# Designing a nanobody against a Bacillota HPr domain-containing protein

The starting design is a 123-residue nanobody (VHH) that sits against a largely helical face of its target, an HPr domain-containing protein from Bacillota. All structures and binding outcomes here are computed predictions rather than measurements.

Target: MCSIMIQLHSIKELHSFIDIINEYPGSYEIAKGSYAVNAKSLMTLLSLDLSKPFKLIISSENADEVLNKIQPFILHE

Starting design: QLQLVETGGGLVKPGGSLRLSCVVSGFTVSDYYMAWVRQAPGKELEWVSSIYEREGDTYYEDSVKGRFTISTDNAKNTLYLQMSSLKPEDTAVYYCARFVVNFGGSSFGIDHWGQGTQVTVSS

Co-folded model of the target and the binder:
């Protein structure tokens, strides 16, 4: 299990992000306060305040590969 | 004032085709991220396809890719979903929806949608 901050700036980035996530098995969740929601759900992503970064929680054997592919969307402090 | 009206649903056998129409008034369909979403009995609302004409982008959920085509007719301010190779699992109420995606706006999510049109795929 690992977590990373994601920031998306456009509809194209949103769709690219979710296409990558959906290529892999495992659990992918977005932390919203005390709740966690399914990151593989486009409906969920479209309902978020995407002007702010969100925390992605990855529980997958493929975590390293996923992190490599989503590098363009990872928020760097 | 804003109105989205879906038509074109019906009963069809597996393998059949339908074209759904969504006539829009009160706003210009090509200015927004427009989508078809559906809800099967007892299931959550599922995104099917979307079009963002300003960027020339179309998107499809994996299970409908190659079978469904989303399009607009700007002269008629109308959104379409051409469905072919229909399967029983496509049975649902289909809604035309306008999304506001928050990349800096004050509202987000589905802000308007129609009454829905029933699609039933059964032998």
């Amino acid at each position: 299990m690992c977590s990373i901050m994601i920031q998306l700036h456009s509809i194209k980035e949103l769709h690219s992000f979710i296409d990558i996530i959906n290529e892999y098995p495992g659990s992918y969740e977005i932390a919203k306060g005390s709740y966690a929601v399914n990151a593989k759900s486009l409906m969920t992503l479209l309902s978020l305040d995407l002007s702010k970064p969100f925390k992605l929680i990855i529980s997958s054997e493929n975590a390293d590969e996923v992190l490599n592919k989503i590098q363009p969307f990872i928020l760097h402090e | 004032q804003l109105q989205l009206v879906e038509t074109g649903g019906g009963l069809v056998k597996p393998g059949g085709s339908l074209r759904l129409s969504c006539v829009v008034s009160g706003f210009t369909v090509s200015d927004y991220y427009m989508a078809w979403v559906r809800q099967a009995p007892g299931k959550e609302l599922e995104w099917v396809s979307s079009i963002y004409e300003r960027e020339g982008d179309t998107y499809y959920e994996d299970s409908v890719k190659g079978r469904f085509t989303i399009s607009t007719d700007n002269a008629k301010n109308t959104l379409y979903l051409q469905m072919s190779s229909l399967k029983p699992e496509d049975t649902a109420v289909y809604y035309c929806a306008r999304f506001v995606v928050n990349f800096g706006g004050s509202s987000f999510g589905i802000d308007h949608w129609g009454q829905g049109t029933q699609v039933t795929v059964s032998s």

Numbering is sequential along each chain and follows no antibody scheme. Binder framework residues V37, L45 and W47 gather around target M43. Binder Y33 in CDR1 and Y59 in CDR2 meet target I11 and H15, while binder D57 forms a salt bridge with target K12. In the binder's CDR3, F99 and V101 lie against target L46, F103 covers target L8 to I11, and F108 rests on target S47 to D49. This is the initial working design, and each mutant is built on and compared with the best design so far.

## 1. Y59N

Y59N, in CDR2, is predicted to diminish binding sharply. The tyrosine lies against target I11 and H15, whereas the asparagine mutant cannot be placed reliably on the target. A short amide probably cannot replace the ring's broad packing surface.

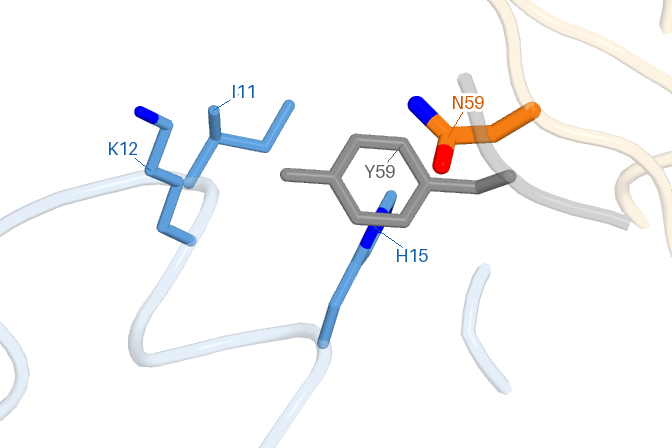
Y59N near target I11, K12 and H15, with the old side chain in gray, the new one in orange and target residues in blue. Each close-up shows one of several predicted models, with close polar atoms joined by dashes; the discussion ignores those that don't recur across predictions.

## 2. S50R

Modelled with the target, the S50R mutant appears to be a much weaker binder. This CDR2 serine makes no consistent target contact, yet arginine in its place leaves the binding mode uncertain. There may be too little room for a long, charged side chain.

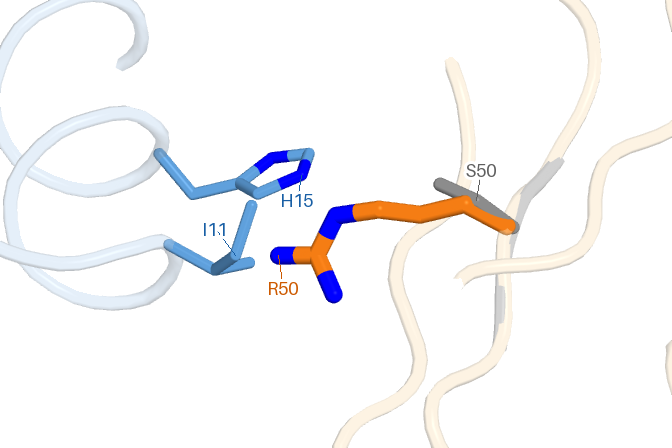
S50R laid onto the earlier design's pose, with target I11 and H15.

## 3. E55I

E55I makes for a far worse binder in the prediction. The CDR2 glutamate only grazes target K12, and no dependable complex emerges with isoleucine. Losing a negative charge near the lysine may matter, but so light a contact does not explain so large a drop.

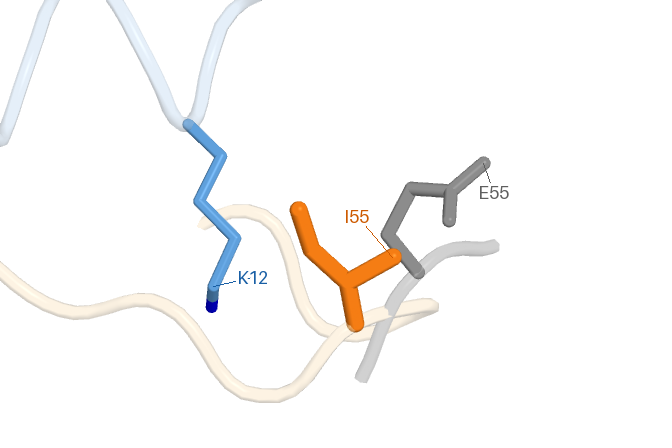
E55I beside target K12.

## 4. Y33E

With Y33E, predicted engagement with the target fades markedly. The CDR1 tyrosine packs against target I11 and L46 and hydrogen bonds to H15, while the mutant finds no convincing placement. A carboxylate is probably costly to bury beside those hydrophobic side chains.

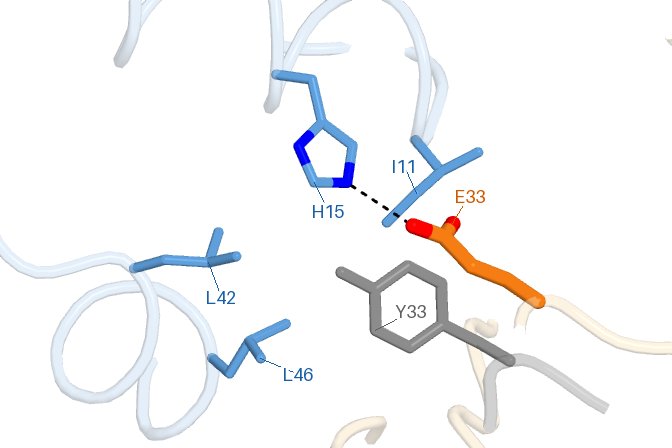
Y33E with target I11, H15, L42 and L46.

## 5. Y33V

By the model's reckoning, Y33V binds much more weakly than the working design. The tyrosine's contacts with target I11, H15 and L46 again give way to an uncertain pose. Valine is nonpolar but short, which suggests that this position needs reach or a ring as well as hydrophobicity.

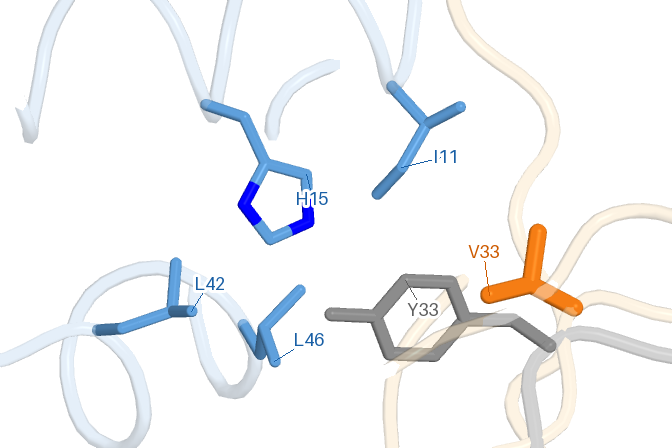
Y33V with target I11, H15, L42 and L46.

## 6. F99I

The next mutation, F99I in CDR3, enhances predicted binding. Phenylalanine lies on target M43 and L46, whereas isoleucine meets target I11 and the nanobody shifts. Binder S50 now packs against target H15 and hydrogen bonds to it. Binder Y33 gives up its own hydrogen bond to H15 and its contact with target L46 while gaining target K12, and binder Y52 leaves target I11.

The benefit may come from this new seating more than from the isoleucine's own contact. F99I joins the working design.

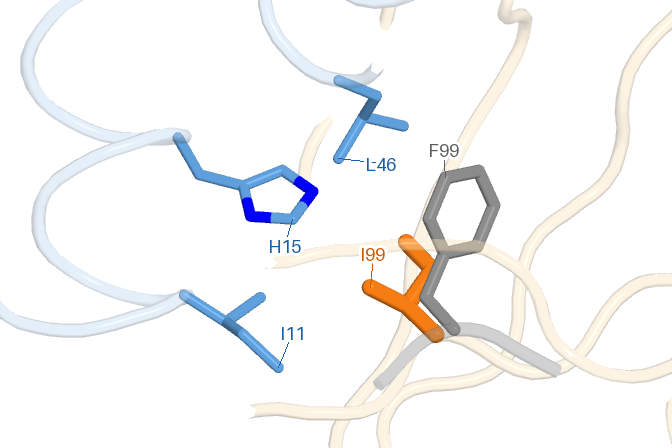
F99I with target I11, H15 and L46, the old binder laid onto the new pose.

## 7. Y59E

In the modelled complex, Y59E looks substantially weaker. The tyrosine rests against target H15 in the working design, and with glutamate the model cannot settle on a pose. As with asparagine, a smaller polar group seems a poor substitute for an aromatic ring against the histidine.

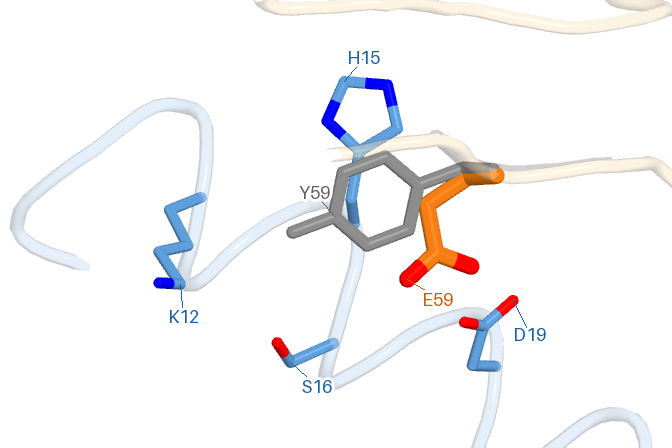
Y59E laid onto the earlier design's pose, with target K12, H15, S16 and D19.

## 8. S106R

S106R, in CDR3, is expected to make a much poorer binder. Arginine keeps the serine's backbone-to-backbone hydrogen bond with target S51 and adds further hydrogen bonding there, while binder S107 loses its bond to the backbone of target L48. These modest changes do not account for the size of the loss.

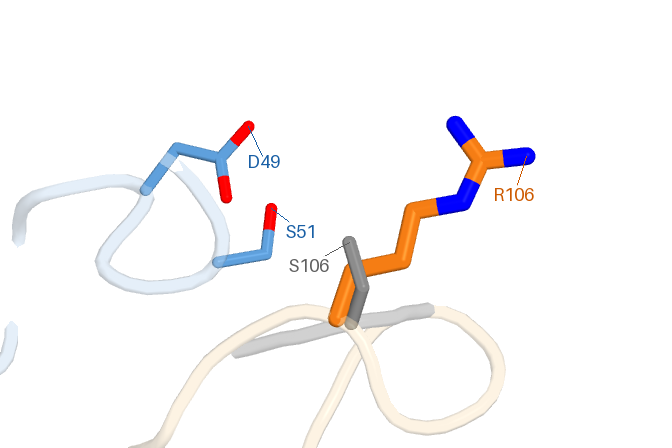
S106R near target D49 and S51.

## 9. I99Y

The I99Y mutant's computed engagement with the target intensifies. Tyrosine retains the isoleucine's contact with target I11, extends to H15 and L46, and hydrogen bonds to H15. Binder F108 also gains target L46. In exchange, binder Y33 leaves target H15, binder V101 leaves target I11, and binder S107 loses its bond to the target L48 backbone.

Tyrosine plausibly suits this mixed patch by offering a ring to the aliphatic residues and a hydroxyl to the histidine. Y99 replaces I99 in the working design.

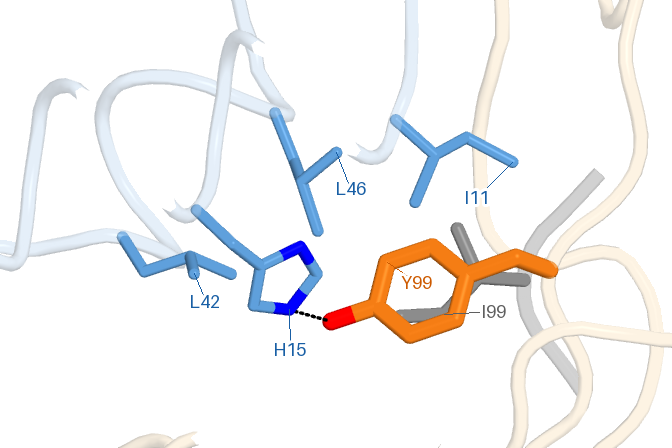
I99Y with target I11, H15, L42 and L46.

## 10. F108S

The model puts F108S far below the working design as a binder. This CDR3 phenylalanine now spans target S10, I11, L14, L46 and L50, but serine only brushes L46. The nanobody shifts, separating binder V37 from target M43 and breaking the bond between binder S50 and target H15.

Binder V101 and F103 pick up hydrophobic contacts, apparently without compensating. The ring at 108 probably anchors the whole arrangement.

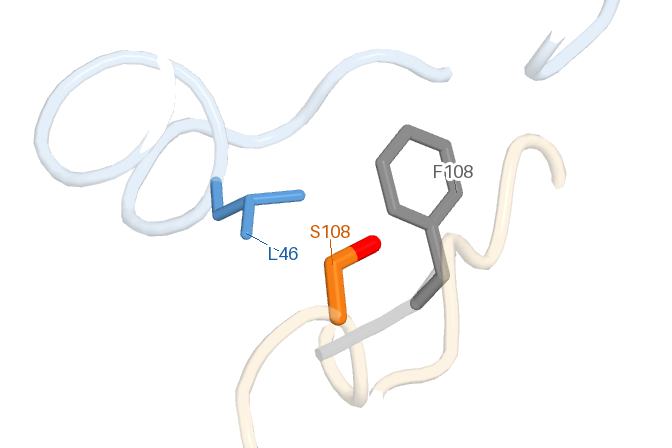
F108S beside target L46, the old binder laid onto the new pose.

## 11. S50T

Here the mutation is S50T, and it reduces predicted binding. Threonine touches and hydrogen bonds to target H15 just as serine does. However, binder Y99 loses its packing against H15, binder Y33 leaves target K12, and binder S107 loses its bond to the target L50 backbone, although binder F108 gains target L8. The extra methyl group may disturb a close fit around the histidine.

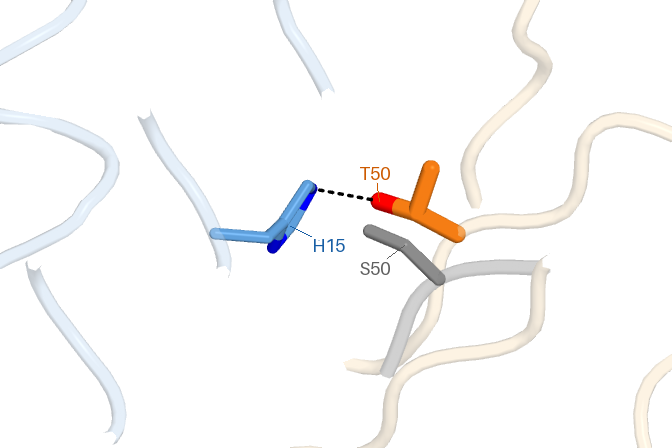
S50T beside target H15.

## 12. S107G

Modelled against the target, S107G seems to bind more weakly. The CDR3 serine hydrogen bonds to the backbone of target L50 and S51, while glycine scarcely reaches S51. Next door, binder F108 trades target L46 for L8. Removing the hydroxyl and adding flexibility probably loosens the loop that positions this ring.

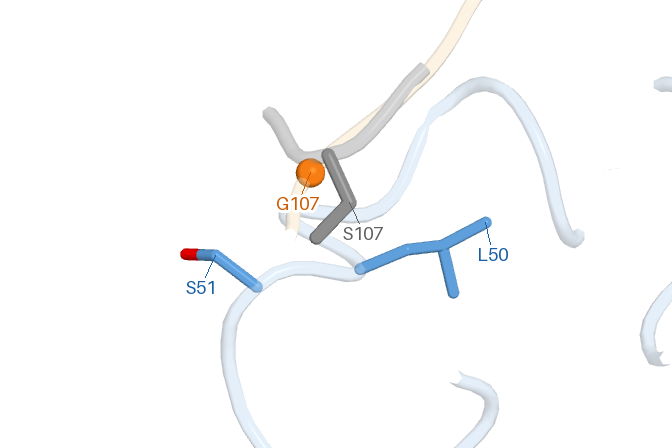
S107G near target L50 and S51.

## 13. Y99W

Y99W yields a far worse predicted binder. Tyrosine contacts target I11, H15 and L46, but tryptophan lies on M43 and L46 in a shifted pose. The hydrogen bonds from binder positions 50 and 99 to target H15 disappear.

These contacts resemble those of the original phenylalanine. The bulkier indole may not fit where tyrosine sits, drawing the nanobody out of the favored seating.

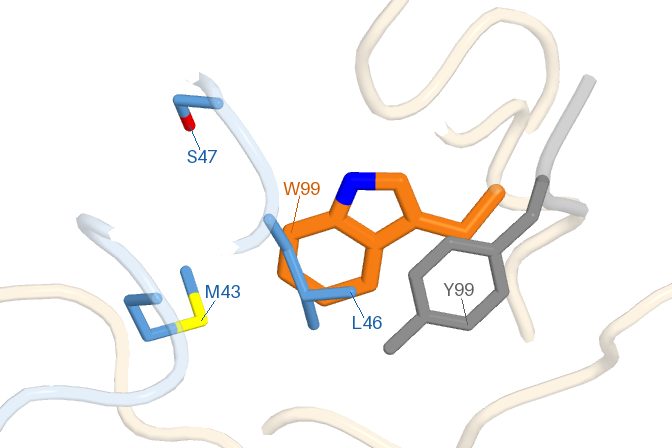
Y99W with target M43, L46 and S47, the old binder laid onto the new pose.

## 14. I110V

With I110V, in CDR3, modelled engagement falls steeply. Isoleucine presses against target L46, which valine hardly reaches. Binder Y99 also loses its packing and hydrogen bond with target H15, and binder S107 loses its bond to the target L50 backbone. Valine is only a carbon smaller, so the isoleucine's full length may help brace CDR3.

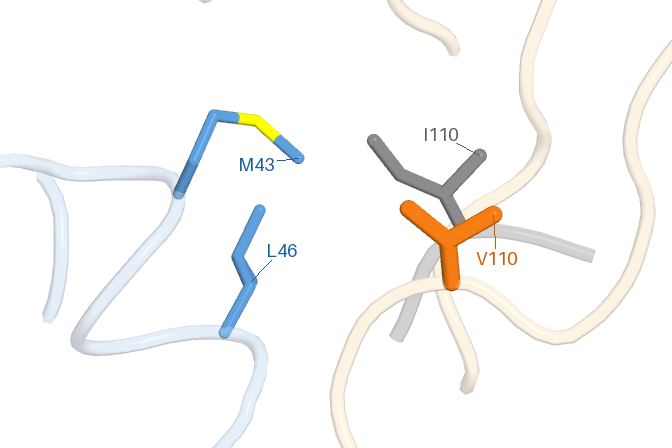
I110V near target M43 and L46.

## 15. Y33W

According to the model, Y33W binds more strongly than the working design. Tryptophan keeps the tyrosine's contacts with target I11 and K12 and adds H15. Binder D57 gains packing against target K12, as does binder Y59 against target D19. The larger aromatic face probably covers this helix more fully, and Y33W is carried forward alongside Y99.

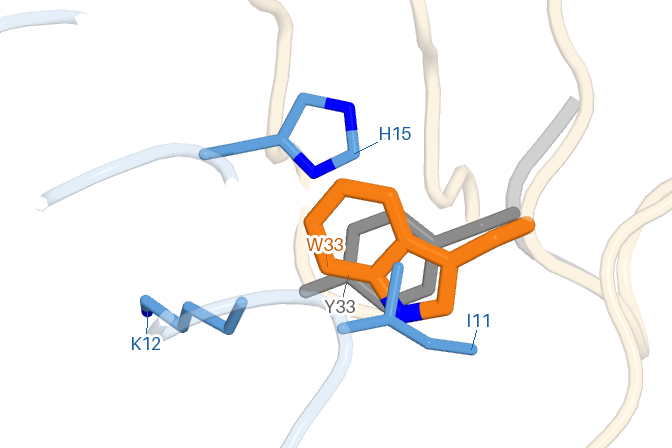
Y33W with target I11, K12 and H15.

## 16. Y99I

Y99I, which restores isoleucine with W33 now present, lowers predicted binding. Isoleucine holds on to target I11 but lacks the tyrosine's contacts with H15 and L46, including the hydrogen bond. Binder F108 also exchanges target L46 for H9. Tyrosine's advantage at 99 thus appears to hold with either aromatic residue at 33.

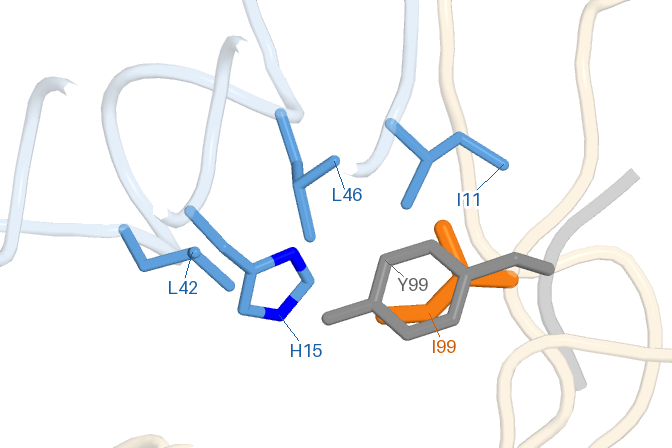
Y99I with target I11, H15, L42 and L46.

## 17. S106E

The S106E mutant comes out weaker in the computed complex. Serine now only skims target L50 and S51, and glutamate makes no lasting contact. Binder F108 loses target L46, and binder framework residue W113 loses target M43. The cost therefore seems indirect, perhaps arising from a change in how CDR3 lies.

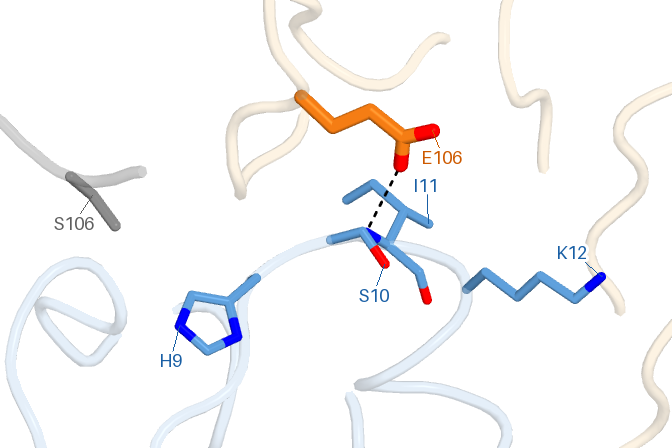
S106E with target H9, S10, I11 and K12, the old binder laid onto the new pose.

## 18. S106Y

Against this target, S106Y is predicted to make a worse binder. Tyrosine adds a glancing contact with target H9 to the serine's light touch on L50 and S51, while binder F108 again loses target L46. Positive, negative and aromatic replacements all fare worse, which suggests that small size matters here.

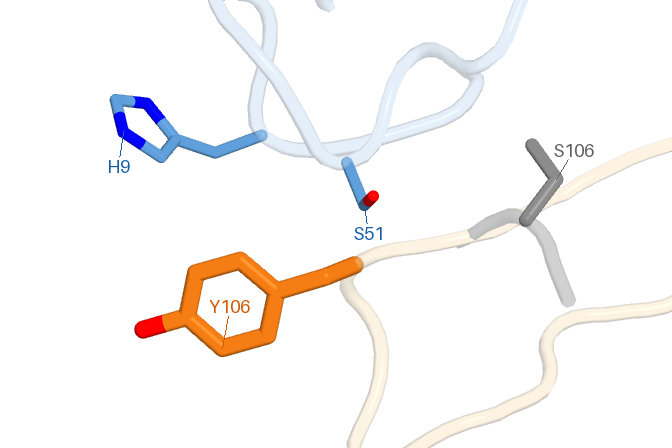
S106Y with target H9 and S51, the old binder laid onto the new pose.

## The resulting design

The best design overall is Y33W+F99Y, obtained in mutant 15, with tyrosine reaching position 99 by way of isoleucine. It is predicted to bind far better than the starting design, and its interface is modelled with confidence.

Final design: QLQLVETGGGLVKPGGSLRLSCVVSGFTVSDYWMAWVRQAPGKELEWVSSIYEREGDTYYEDSVKGRFTISTDNAKNTLYLQMSSLKPEDTAVYYCARYVVNFGGSSFGIDHWGQGTQVTVSS

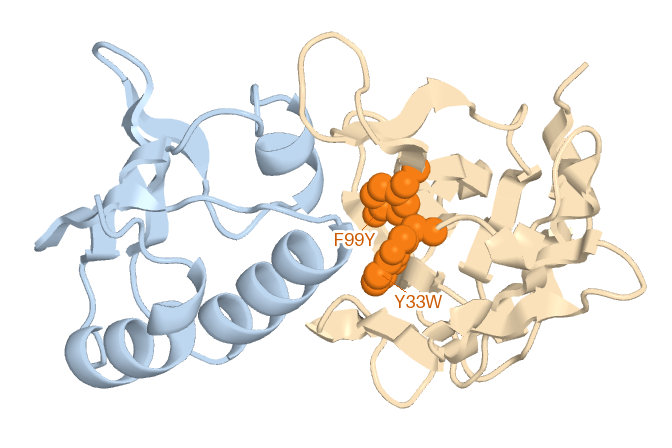
The whole final complex, with the target in pale blue, the binder in pale orange and the side chains changed by Y33W+F99Y as orange spheres.

## What this target wants from a binder

The predictions favor aromatic packing and neutral hydrogen bonding around target I11 and H15. On the binder, that means tryptophan at 33, tyrosine at 59 and 99, and a small serine at 50, with S50 and Y99 bonding to the histidine.

They also favor full hydrophobic coverage nearby: binder F108 across target I11, L14, L46 and L50, and binder I110 against target L46, with serines retained at binder 106 and 107. Binder V37, L45, W47 and W113 surround target M43, and binder D57 and K65 form salt bridges with target K12 and D19 respectively, though no mutant tests these positions.

In the binder, the predictions argue against short or acidic replacements at 33 and 59, added bulk at 50 or 106, and trimming 107, 108 or 110. Isoleucine in place of E55 is also disfavored, for unclear reasons. Ring size has to match the site: tryptophan is the preferred residue at 33 but one to avoid at 99.